# Nanobody mutations against a mycobacterial M52 peptidase

The target was peptidase M52, a hydrogen uptake protein from Mycolicibacterium smegmatis: MTVLVIGIGNEARRDDGVGIAAVHEIAQRRLPGVEAMVTSGDPGELLDAWAGVPTVIAVDAAVSPSATPGTVRRWTPADLPRDLGGVSSHALGLAGAYRLGEALGQSPGRLIVLTVDVVDVGYGFGMTDAVAGAVPDVVAVILREAGLHEAVRDV

The starting binder was a nanobody (VHH): EVQLVESGGGLVQPGGSLRLSCAASGRTSNVLSMGWYRQAPGKGRELVAGINTVTGDTGYADSVKGRFTISRDNAKNTLYLQMNSLRPEDTAVYYCAFGPRVGPGLDPSDFYYWGQGTLVTVSS

The target site combined a helical face (His24, Ala27, Gln28), a loop carrying Arg30, and a strand running through Glu35, Ala36, Met37 and Val38. The nanobody's CDR2 met the helix and loop, while CDR1 and CDR3 lay against the strand. Numbering is sequential along each chain and follows no antibody scheme.

All structures and effects here were predicted by a structural model, and none was verified by measurement. Each variant was built on and compared with the template, meaning the best design up to that point. Mutations always refer to the binder.

## P100H and G105R

In CDR3, Pro100 packed on target Val38 and shared a backbone hydrogen bond with it, while Gly105 had no steady contact. Predicted binding improved, and this variant became the template.

His100 kept the backbone bond and added a hydrogen bond to target Glu45, which proline's side chain cannot donate. That may have helped, although Arg105, itself without a steady contact, could also have contributed.

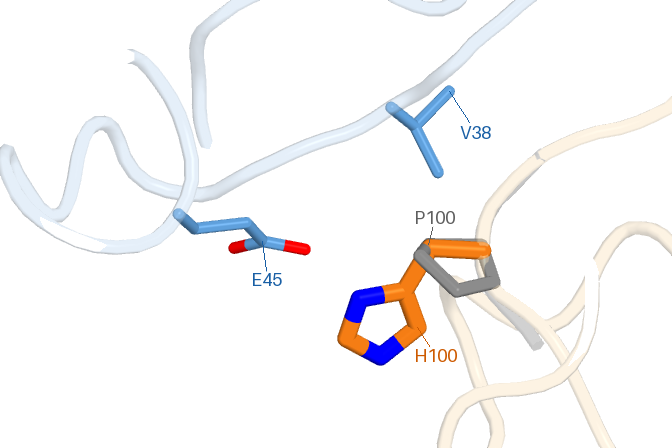
P100H beside target Val38 and Glu45, with the old side chain gray, the new one orange and target residues blue. In every panel, a dashed line is a polar contact in that particular model; only those that persist from model to model count as bonds in the text.

## S29E and D57Y

Ser29 in CDR1 grazed target Glu11, and Asp57 in CDR2 formed a salt bridge with target Arg30. These mutations produced much weaker predicted binding, so the template stayed.

The model could not place the variant reliably. Tyrosine gave up the charge pairing with Arg30, and glutamate may have been repelled by Glu11. Either could explain the loss.

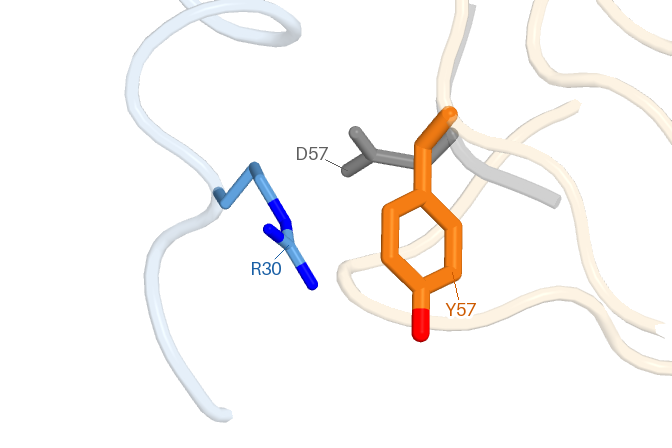
D57Y beside target Arg30.

## V54I and D110F

Val54 in CDR2 packed on target His24, Ala27 and Gln28, with a backbone hydrogen bond to Gln28. Asp110 in CDR3 sat near the like-charged target Glu35. With both mutations, the binder likely ranked far above the template, and it took over that role.

Ile54 kept the same contacts with a slightly larger side chain, and Phe110 packed on Glu35. A snugger fit on the helix and relief of charge repulsion were both plausible reasons. The bond from binder His100 to target Glu45 disappeared, suggesting that it was dispensable.

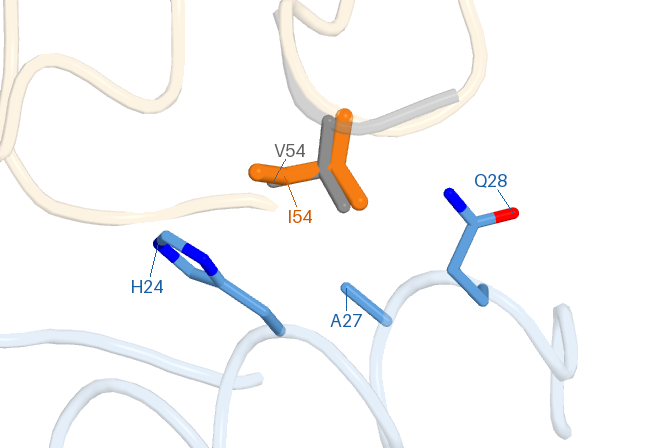
V54I against target His24, Ala27 and Gln28.

## M34K and Y112Q

Neither Met34 in CDR1 nor Tyr112 in CDR3 had a steady target contact. Computed binding improved relative to the template, and both mutations were carried forward.

Lys34 and Gln112 made no steady contact either, so the contacts did not explain the gain.

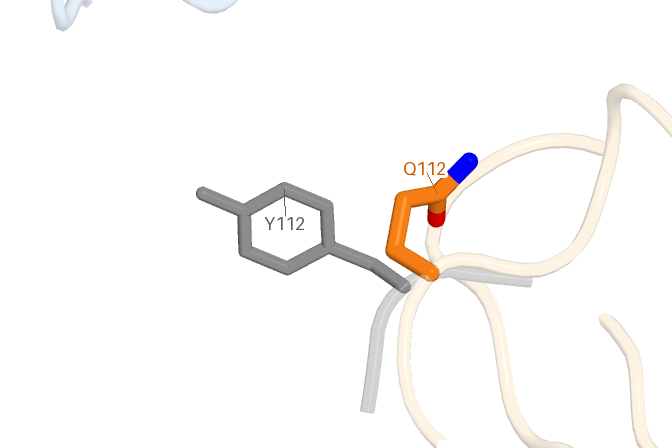
Y112Q, with no target residue close enough to be drawn.

## L32K and V102T

Leu32 in CDR1 packed on target Met37 and Val38, and Val102 in CDR3 made a backbone hydrogen bond with target Ala36. The pair gave far weaker predicted binding and was dropped.

No dependable binding pose emerged. Lysine brought a charge to a hydrophobic patch, where shedding its water would be costly. Threonine could in principle keep the backbone bond, but it also added polarity beside the strand.

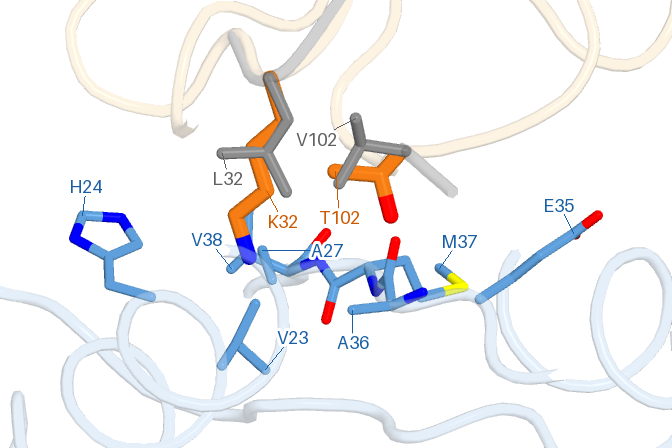
L32K and V102T laid onto the template's pose, near target Val23, His24, Ala27 and Glu35 through Val38.

## I54L and D57L

Ile54 covered target His24, Ala27 and Gln28, while Asp57 paired with target Arg30. With two leucines, the binder likely ranked far below the template, which was kept.

Leu54 packed only on His24. Leu57 rested on Arg30 without a salt bridge, and binder Thr55 lost its packing there. Leucine branches farther from the backbone than isoleucine and perhaps fitted the helix less well, though the missing charge pair could have mattered as much.

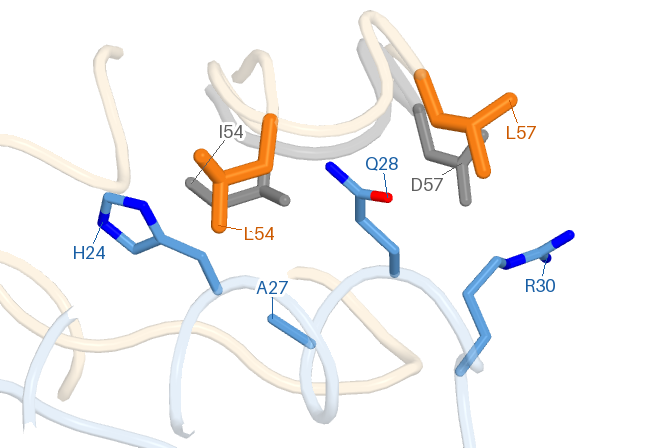
I54L and D57L near target His24, Ala27, Gln28 and Arg30.

## R101V and P104F

Arg101 in CDR3 packed on target Leu4 and Met37, formed a salt bridge with Glu35 and hydrogen-bonded to the Ala49 backbone. Binder Pro104 brushed the target from Arg30 to Val34. Modelled binding weakened sharply, and neither mutation was retained.

The complex could not be modelled with confidence. Valine has neither arginine's reach nor its charge, a likely cause, but replacing proline may also have altered the loop.

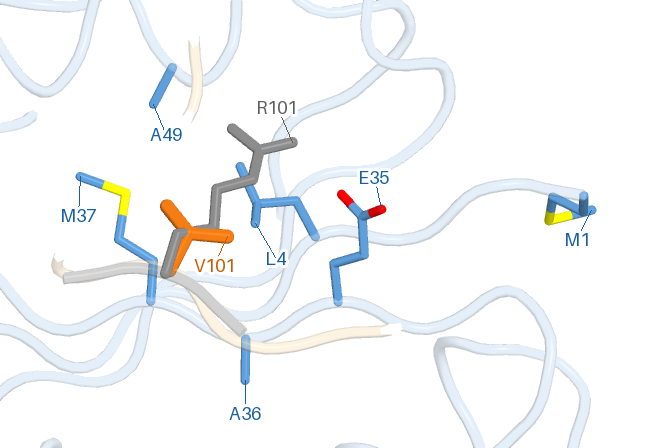
R101V near target Met1, Leu4, Glu35, Ala36, Met37 and Ala49.

## R101Q and S109T

This variant changed Arg101, with the same contacts, along with CDR3 Ser109, which lightly touched target Glu35. It produced much weaker predicted binding and was set aside.

Again there was no reliable pose. Glutamine can hydrogen-bond, but it is shorter than arginine and neutral. Together with the valine variant, this suggested a need for a long, positive side chain at 101, although neither tested that position alone.

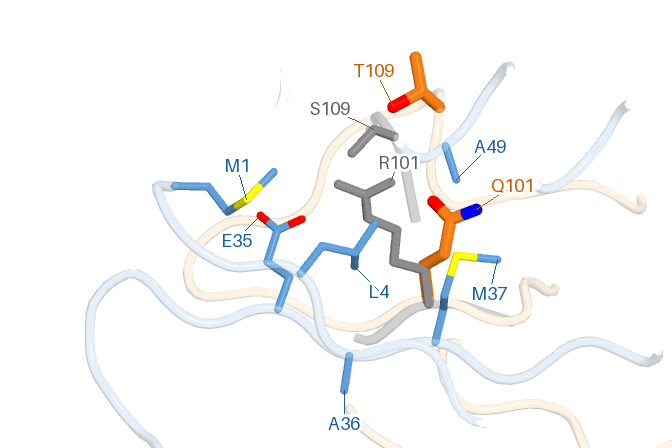
R101Q and S109T laid onto the template's pose, near target Met1, Leu4, Glu35, Ala36, Met37 and Ala49.

## I54V and F110D

These mutations restored the starting residues in place of Ile54, on the target helix, and Phe110, on target Glu35. The binder likely ranked far below the template, so Ile54 and Phe110 stayed.

Val54 packed on the same three helix residues, whereas Asp110 had no steady contact. Binder Arg101 lost its bond to target Ala49. Binder His100 regained its bond to target Glu45 and binder Asp107 no longer sat close to Glu35, but these evidently did not compensate. The contacts pointed more toward position 110, without separating the two mutations.

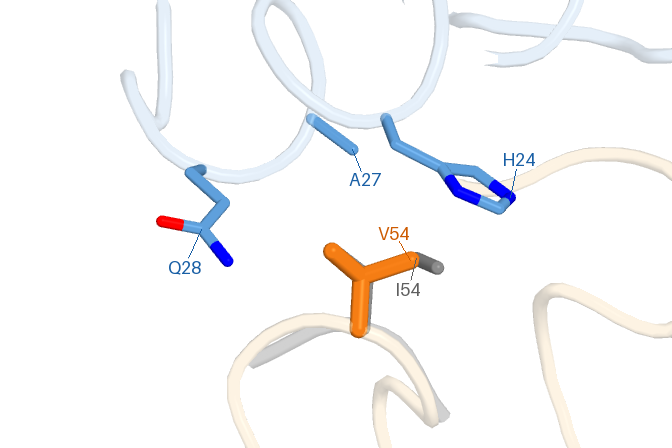
I54V against target His24, Ala27 and Gln28.

## T55V and F110L

Thr55 in CDR2 packed on target Gln28 and Arg30, and Phe110 on target Glu35. Predicted binding fell steeply, leaving the template in place.

Leu110 still packed on Glu35, but Val55 kept only Gln28. Binder Val102 gained packing on target Ala36, while Ile54 lost Gln28 and His100 lost its backbone bond to Val38. Removing a hydroxyl or an aromatic ring may have shifted the whole binder, even with hydrophobic replacements.

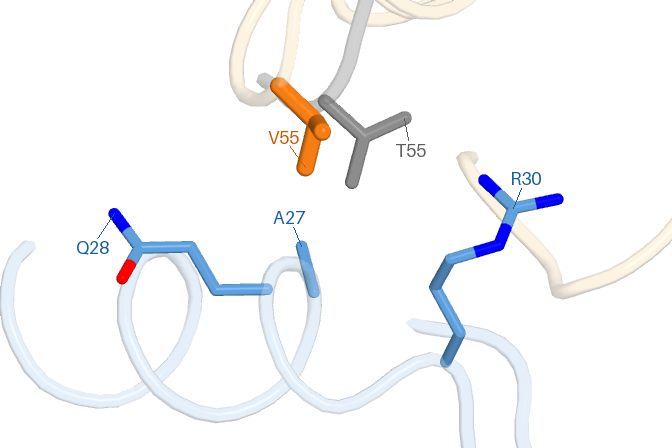
T55V near target Ala27, Gln28 and Arg30.

## T55N and H100K

Thr55 lay against target Gln28 and Arg30, and His100 packed on target Val38 while bonding to its backbone. The mutations left predicted binding essentially unaltered and were not adopted.

Asn55 kept Gln28, lost Arg30 and hydrogen-bonded to the target Ala27 backbone, as did binder Asn52. Lys100 kept its backbone bond and traded Val38 packing for a salt bridge with target Glu45. The new polar contacts may simply have offset the lost packing.

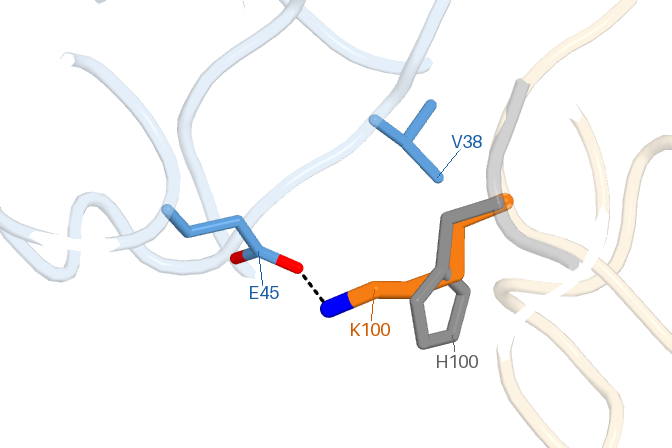
H100K beside target Val38 and Glu45.

## S29R and D57W

Ser29 made only glancing contact with target Glu11, while Asp57 held the salt bridge to target Arg30. With these mutations, the binder likely ranked below the template, which stood.

Arg29 packed on target Phe125 and Trp57 on Arg30. Binder Pro104 gained a backbone hydrogen bond to Arg30 and packing on target Leu31, while Thr55 lost Arg30. As with tyrosine and leucine at 57, the salt bridge was forfeited, and the added contacts apparently could not replace it.

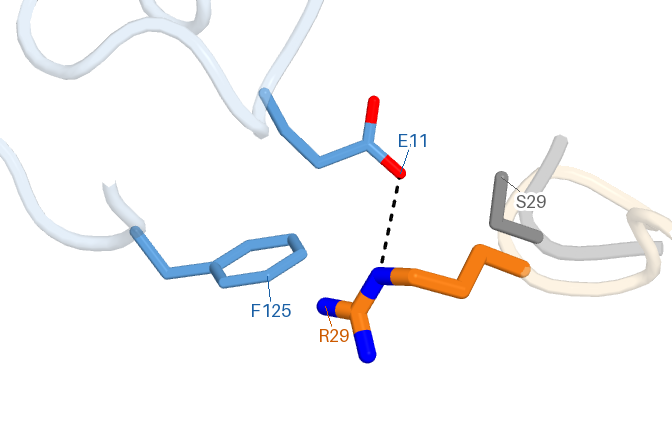
S29R near target Glu11 and Phe125.

## T55W and V102F

Thr55 sat on target Gln28 and Arg30, and Val102 was bonded backbone to backbone with target Ala36. Computed binding weakened greatly, and the pair was discarded.

The model found no convincing arrangement. Both replacements were much bulkier, and crowding at either position could have kept CDR3 from lying along the target strand.

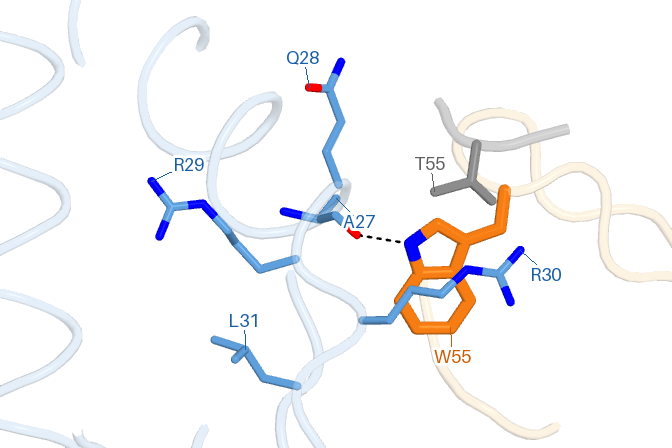
T55W near target Ala27 through Leu31.

## G103I and F110W

Gly103 in CDR3 skimmed target Val34 and Glu35, and Phe110 packed on Glu35. This combination produced far weaker predicted binding and was not kept.

The variant's pose was uncertain. Glycine allows close approach and backbone angles that isoleucine resists, while tryptophan may have been too large for the space phenylalanine filled.

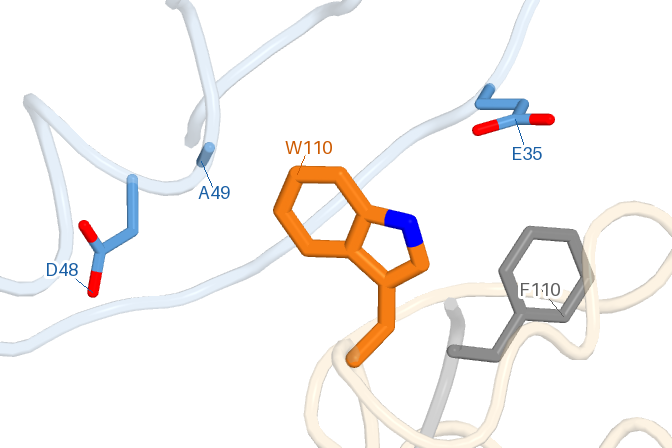
F110W laid onto the template's pose, near target Glu35, Asp48 and Ala49.

## L32W and T55W

Leu32 rested on target Met37 and Val38, and Thr55 on target Gln28 and Arg30. With two tryptophans, the binder likely ranked far below the template and did not replace it.

Trp32 spread onto target Val23, His24, Ala27 and Ala36 as well. Trp55 packed on Arg30 and bonded to the Ala27 backbone, and binder Arg27 and Asn30 reached target Glu11. However, binder Ile54 lost target His24, and Arg101 lost its bond to Ala49. The bulk probably gained contacts at the expense of the existing fit.

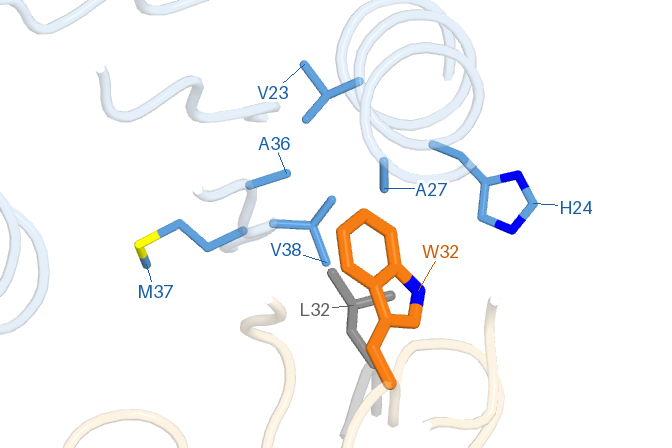
L32W against target Val23, His24, Ala27, Ala36, Met37 and Val38.

## H100Y and P104T

His100 had packing and a backbone bond with target Val38, while Pro104 lightly touched target Arg30 through Val34. Predicted binding was about unchanged, so the template was retained.

Tyr100 preserved both Val38 contacts, and Thr104 packed on target Arg30 and Leu31. Histidine, lysine and tyrosine all kept the backbone bond at 100, which may explain that position's apparent tolerance.

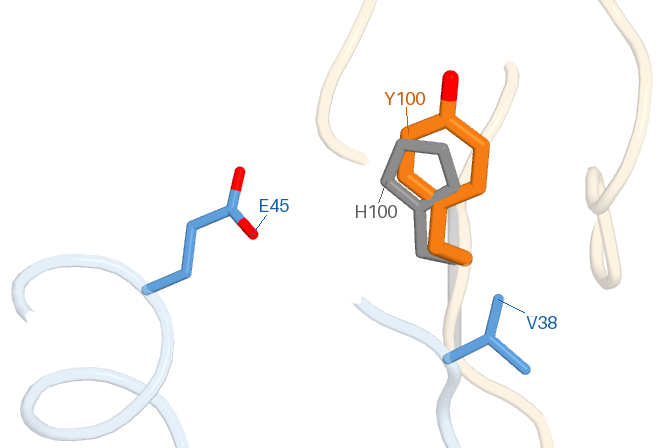
H100Y beside target Val38 and Glu45.

## The best design and what the target favored

The best design carried M34K, V54I, P100H, G105R, D110F and Y112Q: EVQLVESGGGLVQPGGSLRLSCAASGRTSNVLSKGWYRQAPGKGRELVAGINTITGDTGYADSVKGRFTISRDNAKNTLYLQMNSLRPEDTAVYYCAFGHRVGPRLDPSFFQYWGQGTLVTVSS

Its interface was modelled with confidence, and its predicted binding was far better than the start's.

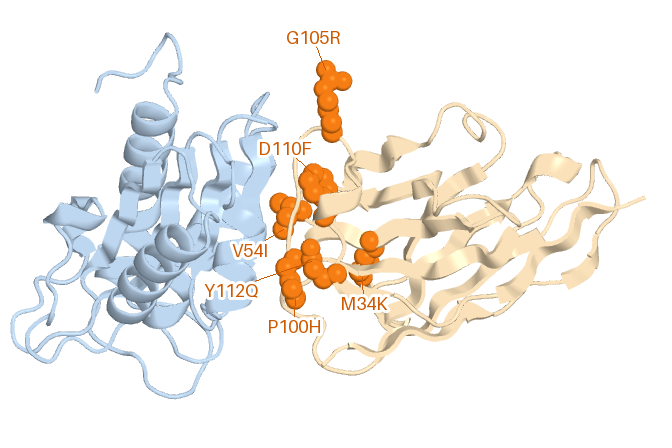
The final complex, with the target pale blue, the binder pale orange and side chains that differ from the start as orange spheres.

Because mutations came in pairs, preferences at single positions remained inferences. Along the target strand, the predictions favored backbone bonds from binder positions 100 and 102 to Val38 and Ala36, with a compact valine at 102 and glycine at 103. The side chain at 100 had some freedom. Binder Leu32 supplied moderate hydrophobic bulk against Met37 and Val38, with Asn30 also on Val38.

On the target helix, the predictions favored isoleucine at 54 beside a small polar residue at 55. They also favored two charge pairs, binder Asp57 with target Arg30 and binder Arg101 with target Glu35, along with phenylalanine at 110 against that glutamate. The things to avoid were losing either salt bridge, an acid at 110, a charge at 32, and oversized side chains at 32, 55, 102, 103 or 110.